Interviewer: The target is a bacterial putative tRNA (cytidine(34)-2'-O)-methyltransferase, with this sequence: MRIVLFEPEIPPNTGNIARLCAATETPLHLIEPLGFSVDDKHLKRAGLDYWPHVNVVVHPNFEHFITSIQPSRLVMATTKASTAHHVFQFEPDDAIVMGPETRGLSDSMLEKSDHRVRIPIWGQVRSLNLSTATGILLYEALRQTDLIPS

The starting design is a 73-residue minibinder: GIEQFSPEDQELQRLILDSAPRVMPRFTPESAENYLEQVRLYYEDQGGNPDALEELKRLIREEWAGVLARRAQ

Predicted starting complex, target first:
Amino acid sequence: MRIVLFEPEIPPNTGNIARLCAATETPLHLIEPLGFSVDDKHLKRAGLDYWPHVNVVVHPNFEHFITSIQPSRLVMATTKASTAHHVFQFEPDDAIVMGPETRGLSDSMLEKSDHRVRIPIWGQVRSLNLSTATGILLYEALRQTDLIPS
Amino acid sequence: GIEQFSPEDQELQRLILDSAPRVMPRFTPESAENYLEQVRLYYEDQGGNPDALEELKRLIREEWAGVLARRAQ
């Protein structure tokens, strides 16, 4: 299981996701352009001390991620998906792809995979924070694939 | 400015304010409102000071106005 953040925009969301990935030993991939520098002292001082414990790779573009990592399957997180996360069938080597906070994954990005997943929202809010959404999808995927230690 | 807020609030505000100029060049007209909404969602999840959030939003809007002015040149 791996997490891919495509062009992430809001630094503390990425920091929280890095913490999640460190806690679960999940490889994290960041696809440039980023809304921050990975060398930013402010990120490090804001308590993003989990960065040294996460297996993180920064890629100049999505094609570099594909060619260097060769993921077995891409699972696109999008509000446009018909399949809810608890119905979707995850596999152990899935790469879960999250879009930029302001616009989500573009149609051209969604066309790169037949696998798309949605988190149902039925209350009074229209969206979830990126780190919350990532946590929901990662833990559902880990639950389905028996990767959560007892 | 942000100097009147607690050190904790200032850390959150600076983190966002340092980031905004990096992402705004790629904004469409809809992106600025979406960005402010996403900043609000993050700030509220952290239990942040509402007054600090309002000042942060004002500063983000000033930055965006500057980007728009530069595009018009």

Designer: All structures and binding effects here are computed rather than measured.

Interviewer: Val39, in the binder's second helix, only grazes target Ile10. What is the expected effect of Val39→Ile?

Designer: It is expected to enhance binding greatly, and this mutant becomes the current lead. Ile39 still only grazes Ile10, and binder Ile16 loses its contact with target Pro12. An extra carbon may suit the hydrophobic neighbour, but the contacts don't explain so large a gain.

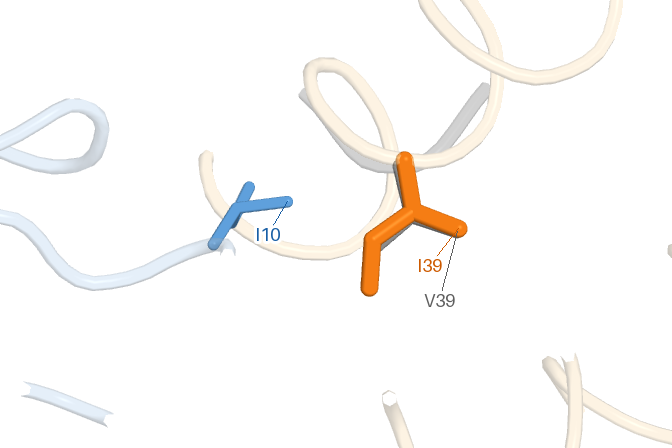
Val39→Ile beside target Ile10, with the old side chain in gray, the new one in orange and the target in blue. Only one of the repeated predictions is pictured each time, with dashes for its possible hydrogen bonds; a bond that most other predictions lack is treated as absent in the text.

Interviewer: With Ile39 just reaching target Ile10, is complex formation favoured or disfavoured by Ile39→Tyr?

Designer: Strongly disfavoured in the prediction, so Ile39 stays. The tyrosine lies against target Ile10 and Pro12, but binder Gln38 loses its hydrogen bond to target Ser127. The ring may be too bulky to fit without disturbing its neighbours.

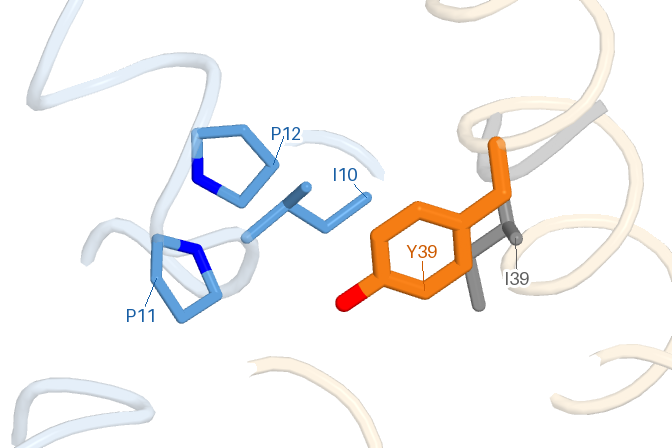
Ile39→Tyr with target Ile10, Pro11 and Pro12.

Interviewer: Binder Tyr35, in the second helix, rests against target Ile10 and Thr102. True or false: the Tyr35→Val mutant binds less tightly than the current lead.

Designer: True, it is predicted to bind far less tightly, and Tyr35 is kept. The mutant has no reliable placement on the target, so I can't describe its contacts. Valine is probably too short to span the two target residues as the ring does.

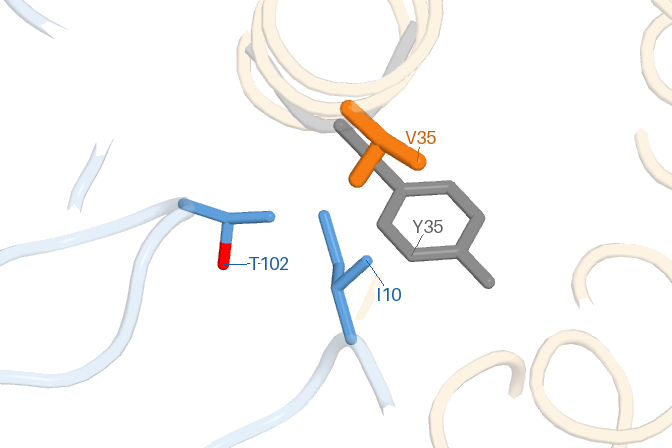
Tyr35→Val with target Ile10 and Thr102.

Interviewer: Next door, binder Asn34 touches target Thr102 and hydrogen-bonds to its backbone. Should I worry about Asn34→Ser?

Designer: No, it seems to leave predicted binding alone, and the lead retains Asn34. Serine makes the same contact and backbone hydrogen bond, which suggests that either small polar side chain can serve here.

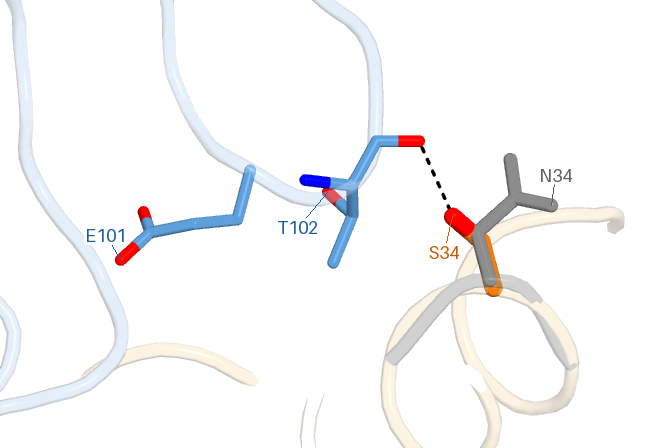
Asn34→Ser with target Glu101 and Thr102.

Interviewer: Further along that helix, binder Tyr42 leans on target Pro12. Would Tyr42→Ala be worth keeping?

Designer: Yes, modelled binding improves, making this the current lead. Ala42 only brushes target Ile10, Pro12, Asn13 and Asn129. Elsewhere, though, binder Ile16 regains target Pro12, binder Ile39 settles against target Ile10, and binder Leu41 meets target Asn129. Removing the ring may let the surrounding side chains sit closer.

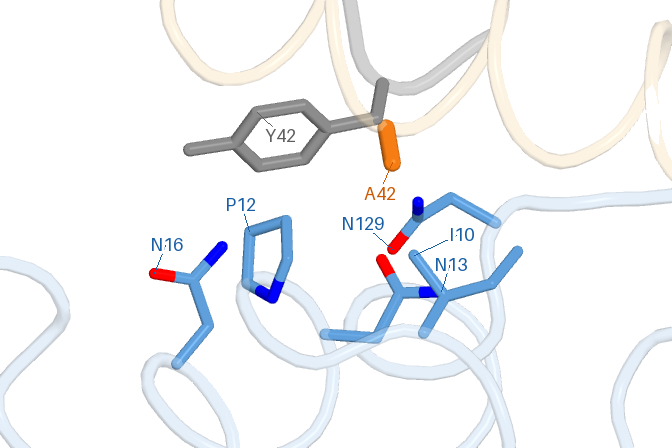
Tyr42→Ala with target Ile10, Pro12, Asn13, Asn16 and Asn129.

Interviewer: A turn later, binder Gln46 contacts target Pro12 and hydrogen-bonds to target Asn16. What should Gln46→Asn do to binding?

Designer: It is expected to diminish binding sharply, so Gln46 remains. Asparagine hardly reaches either partner, and the binder shifts. Its Met24 picks up target Glu9 and Gly35, and its Gln38 picks up target Ile10, but its Leu12 leaves target Pro12 and its Leu15 leaves target Pro11 and His42. The amide apparently needs glutamine's extra carbon of reach.

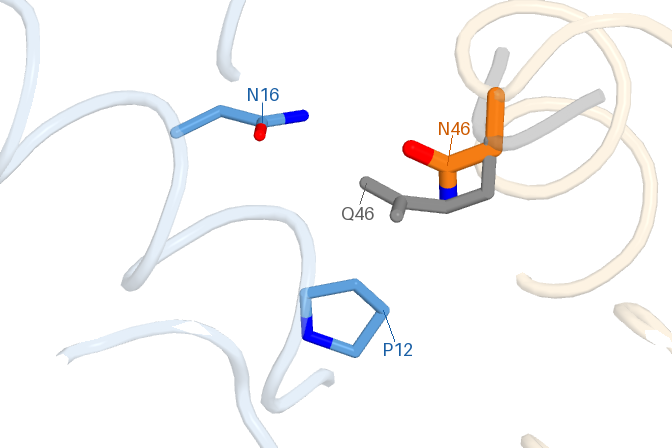
Gln46→Asn with target Pro12 and Asn16.

Interviewer: Gln38, in the binder's second helix, lies against target Glu101 and hydrogen-bonds to target Ser127. Does Gln38→Asn favour or disfavour the complex?

Designer: Neither, as computed, and the lead keeps Gln38. Asparagine still touches Glu101 and bonds to its backbone instead of to Ser127. One hydrogen bond may stand in for the other, or neither may contribute much.

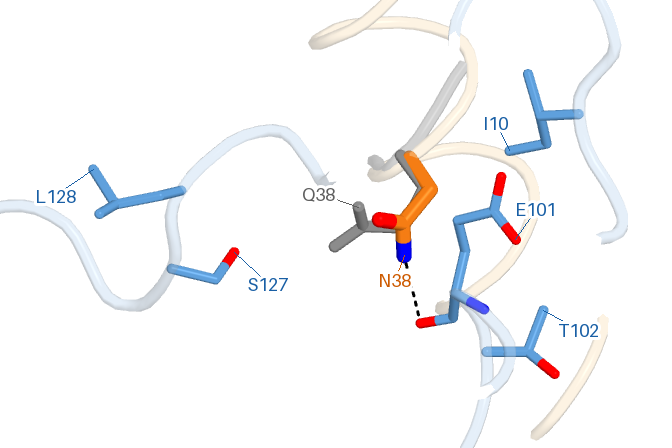
Gln38→Asn with target Glu101, Thr102 and Ser127.

Interviewer: Glu8, in the binder's first helix, has no lasting contact with the target. True or false: Glu8→Phe loosens binding relative to the current lead.

Designer: False; predicted binding is roughly equal, and Glu8 stays. Phenylalanine finds no stable partner either, so the added hydrophobic surface presumably goes unused.

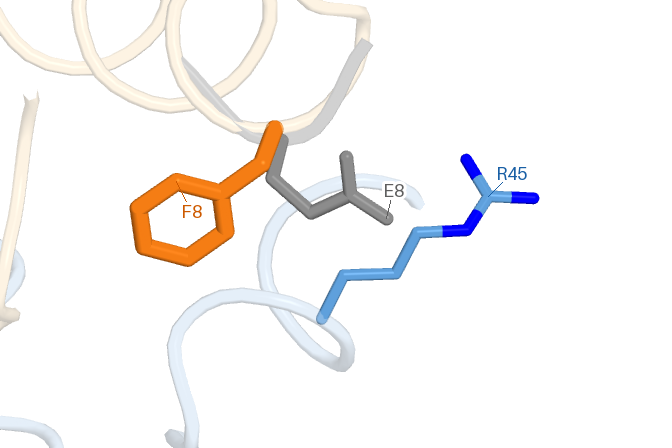
Glu8→Phe with target Arg45.

Interviewer: Binder Leu41, in the second helix, sits against target Asn129. Is Leu41→Arg a cause for concern?

Designer: Yes, binding is predicted to worsen, so Leu41 is retained. Arginine hydrogen-bonds to the backbone and side chain of target Ser127. Binder Gln38 loses its own bond to that serine while gaining contact with target Ile10, and binder Leu12 comes off target Pro12. The new polar bonds may not repay the lost packing.

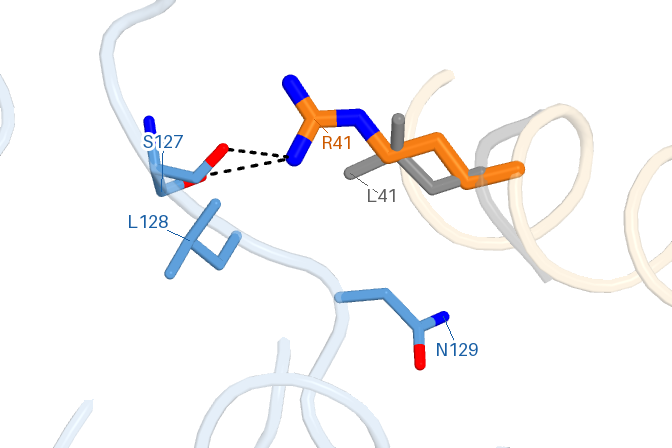
Leu41→Arg with target Ser127, Leu128 and Asn129.

Interviewer: In the first helix, binder Glu11 rests on target Arg45. Is Glu11→Tyr worth adopting?

Designer: Not especially; computed binding barely changes, and Glu11 stays. Tyrosine keeps the Arg45 contact and hydrogen-bonds to the backbone of target His42, while binder Leu15 loses touch with that histidine. The gain and loss may cancel.

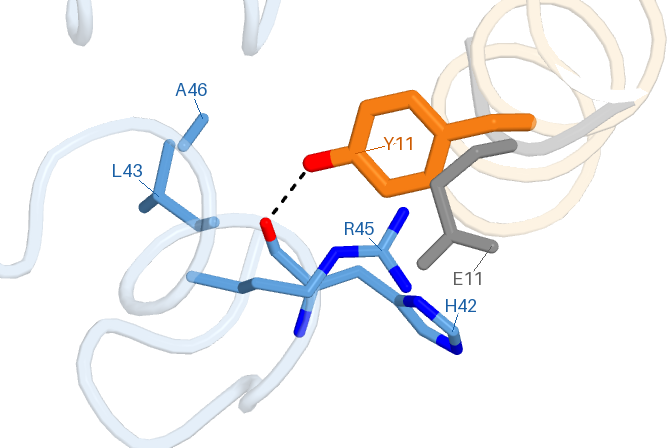
Glu11→Tyr with target His42, Leu43, Arg45 and Ala46.

Interviewer: Binder Ile39 now sits against target Ile10. What do you expect from the reverse mutation, Ile39→Val?

Designer: Essentially no effect on predicted binding, and Ile39 is carried forward. Valine only skims Ile10, and binder Phe27, in the loop between the helices, loses contact with target Thr102. Isoleucine's earlier large advantage doesn't reappear with Ala42 present. Its value may depend on its neighbours, though the contacts don't show how.

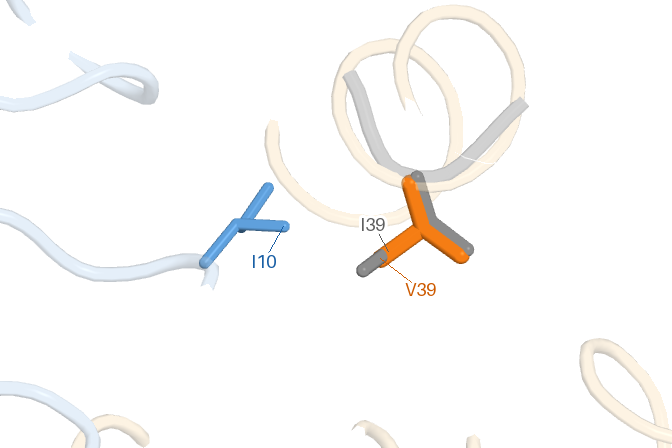
Ile39→Val with target Ile10.

Interviewer: Val23, in the binder's first helix, contacts target Glu9. Is association favoured or disfavoured by Val23→Arg?

Designer: The prediction strongly disfavours it, so Val23 remains. Arginine keeps the contact, forms a salt bridge with Glu9 and hydrogen-bonds to target Thr102, but it also comes close to the positive charge of target Arg103. Despite some new packing elsewhere, binder Ser19 loses its hydrogen bonds to the backbone of target Glu9 and Gly35, and binder Arg26 leaves target Pro33. Repulsion and those losses probably outweigh the salt bridge.

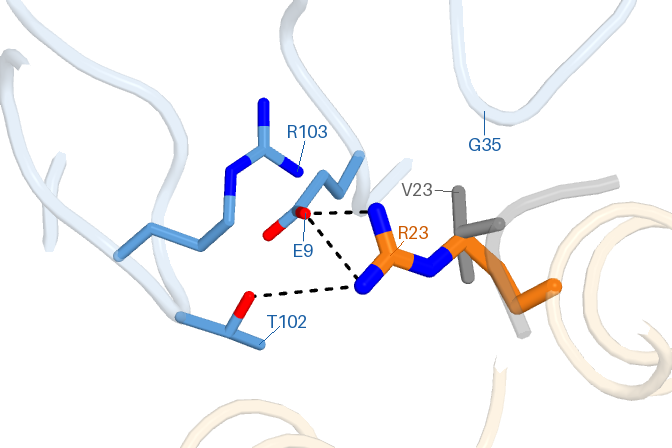
Val23→Arg with target Glu9, Gly35, Thr102 and Arg103.

Interviewer: Back to binder Gln38, which touches target Glu101 and bonds to target Ser127. True or false: the Gln38→Met mutant binds less tightly than the current lead.

Designer: False; the two are modelled as about equal, and Gln38 stays. Methionine keeps the Glu101 contact without the hydrogen bond. Glutamine, asparagine and methionine all share that packing, so the Ser127 bond looks dispensable, and its loss alone is unlikely to explain the Tyr39 or Arg41 results.

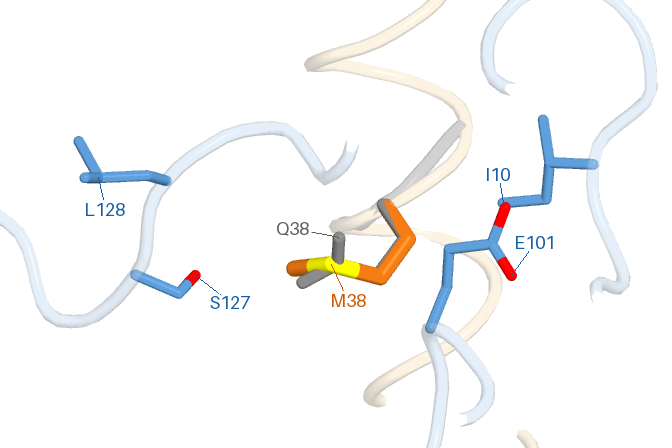
Gln38→Met with target Ile10, Glu101, Ser127 and Leu128.

Interviewer: Ser31, early in the binder's second helix, makes only glancing contact with target Thr102. Should I worry about Ser31→Glu?

Designer: No, it is predicted to enhance binding, and this mutant becomes the current lead. Glutamate lies against target Thr102 and Arg103. Binder Phe27 gains target Glu9, binder Asp45 gains target Asn129, and binder Arg26 no longer sits near the like charge of Arg103. Greater reach and a negative charge plausibly suit this loop, although no salt bridge appears.

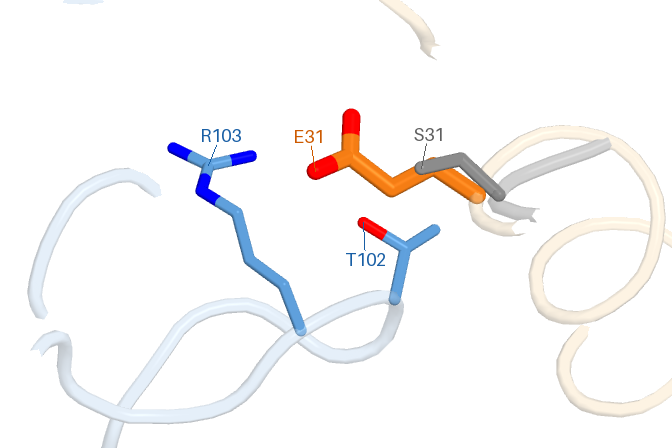
Ser31→Glu with target Thr102 and Arg103.

Interviewer: Binder Ala42 lightly brushes target Ile10, Pro12, Asn13 and Asn129. Would restoring the ring with Ala42→Tyr be worthwhile?

Designer: Not especially; predicted binding hardly moves, so Ala42 stays. Tyrosine rests on Pro12 again, but binder Gln46 loses that contact, and binder Leu41 and Asp45 both leave Asn129. The ring seems to trade its neighbours' contacts for its own. With Glu31 present the trade comes out even, so alanine's advantage appears to depend on context.

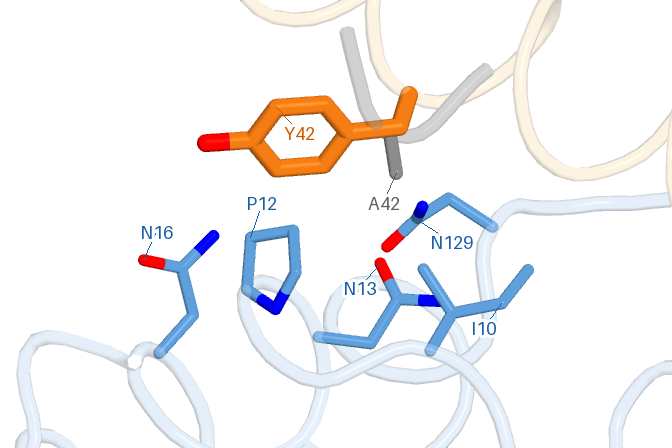
Ala42→Tyr with target Ile10, Pro12, Asn13, Asn16 and Asn129.

Interviewer: Leu15, in the binder's first helix, lies across target Pro11 and Pro12. What is the expected effect of Leu15→Ala?

Designer: It is expected to have little or no effect, and the lead keeps Leu15. Alanine only grazes target Pro11 and Ala46. Other binder residues also cover the two prolines, which may be why the loss is tolerated.

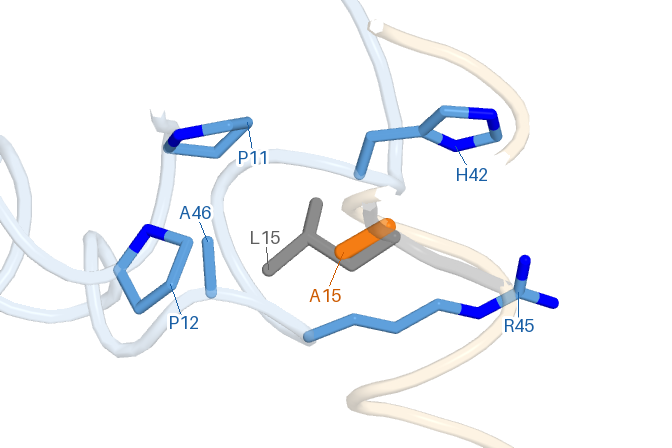
Leu15→Ala with target Pro11, Pro12, His42 and Ala46.

Interviewer: A turn earlier, binder Leu12 also touches target Pro12. Is complex formation favoured or disfavoured by Leu12→Asn?

Designer: Disfavoured, by the prediction, so Leu12 stays. Asparagine holds no consistent contact. Binder Ser19 loses its bond to the backbone of target Glu9, binder Arg22 leaves target Gly35, and binder Gln46 leaves Pro12. New contacts, including a hydrogen bond from binder Asp45 to target Thr132, apparently don't compensate. A polar amide is probably a poor substitute for leucine against the nonpolar proline ring.

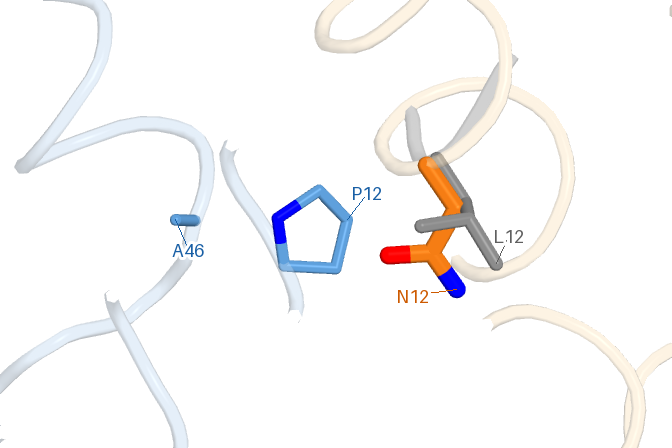
Leu12→Asn with target Pro12 and Ala46.

Interviewer: Which design comes out best overall?

Designer: The one carrying Val39→Ile, Tyr42→Ala and Ser31→Glu. It is predicted to bind far better than the start, with a confidently modelled interface. Its sequence is: GIEQFSPEDQELQRLILDSAPRVMPRFTPEEAENYLEQIRLAYEDQGGNPDALEELKRLIREEWAGVLARRAQ

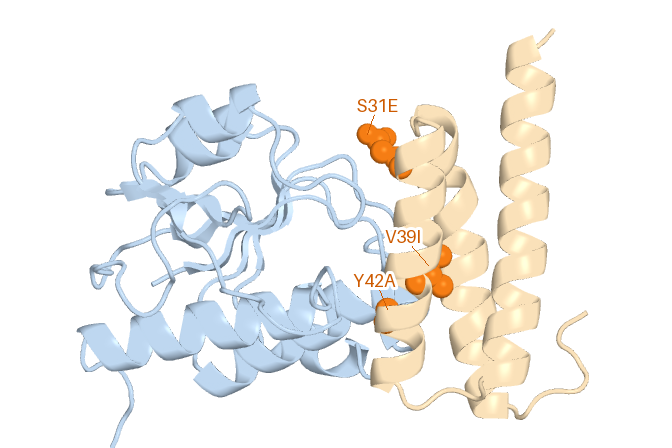
The whole final complex, with the target in pale blue, the binder in pale orange and the mutated side chains Glu31, Ile39 and Ala42 as orange spheres.

Interviewer: So what does this target want from a binder?

Designer: The predictions favour nonpolar cover for target Ile10, Pro11 and Pro12. On the binder, that means an aromatic Tyr35 spanning target Ile10 and Thr102, a hydrophobic Leu12 alongside Ile16, and a moderate aliphatic side chain at 39. Alanine suits position 42, though neither Ala42 nor Ile39 has an advantage in every background.

Around that patch, they favour binder Gln46 for its reach to target Asn16, binder Leu41 against target Asn129, and binder Glu31 beside target Thr102 and Arg103. A compact binder Val23 goes with intact hydrogen bonds from binder Ser19 to the target backbone, although no mutant tests Ser19 or Ile16 directly. Binder positions 8, 11, 15, 34 and 38 tolerate the replacements tried, without gaining from them.

The predictions argue against shortening binder Tyr35 or Gln46, making position 12 polar, or placing tyrosine at 39 or arginine at 23 or 41. Those three larger side chains each make new contacts and still lower predicted binding, so judge a mutation by what happens across the whole interface.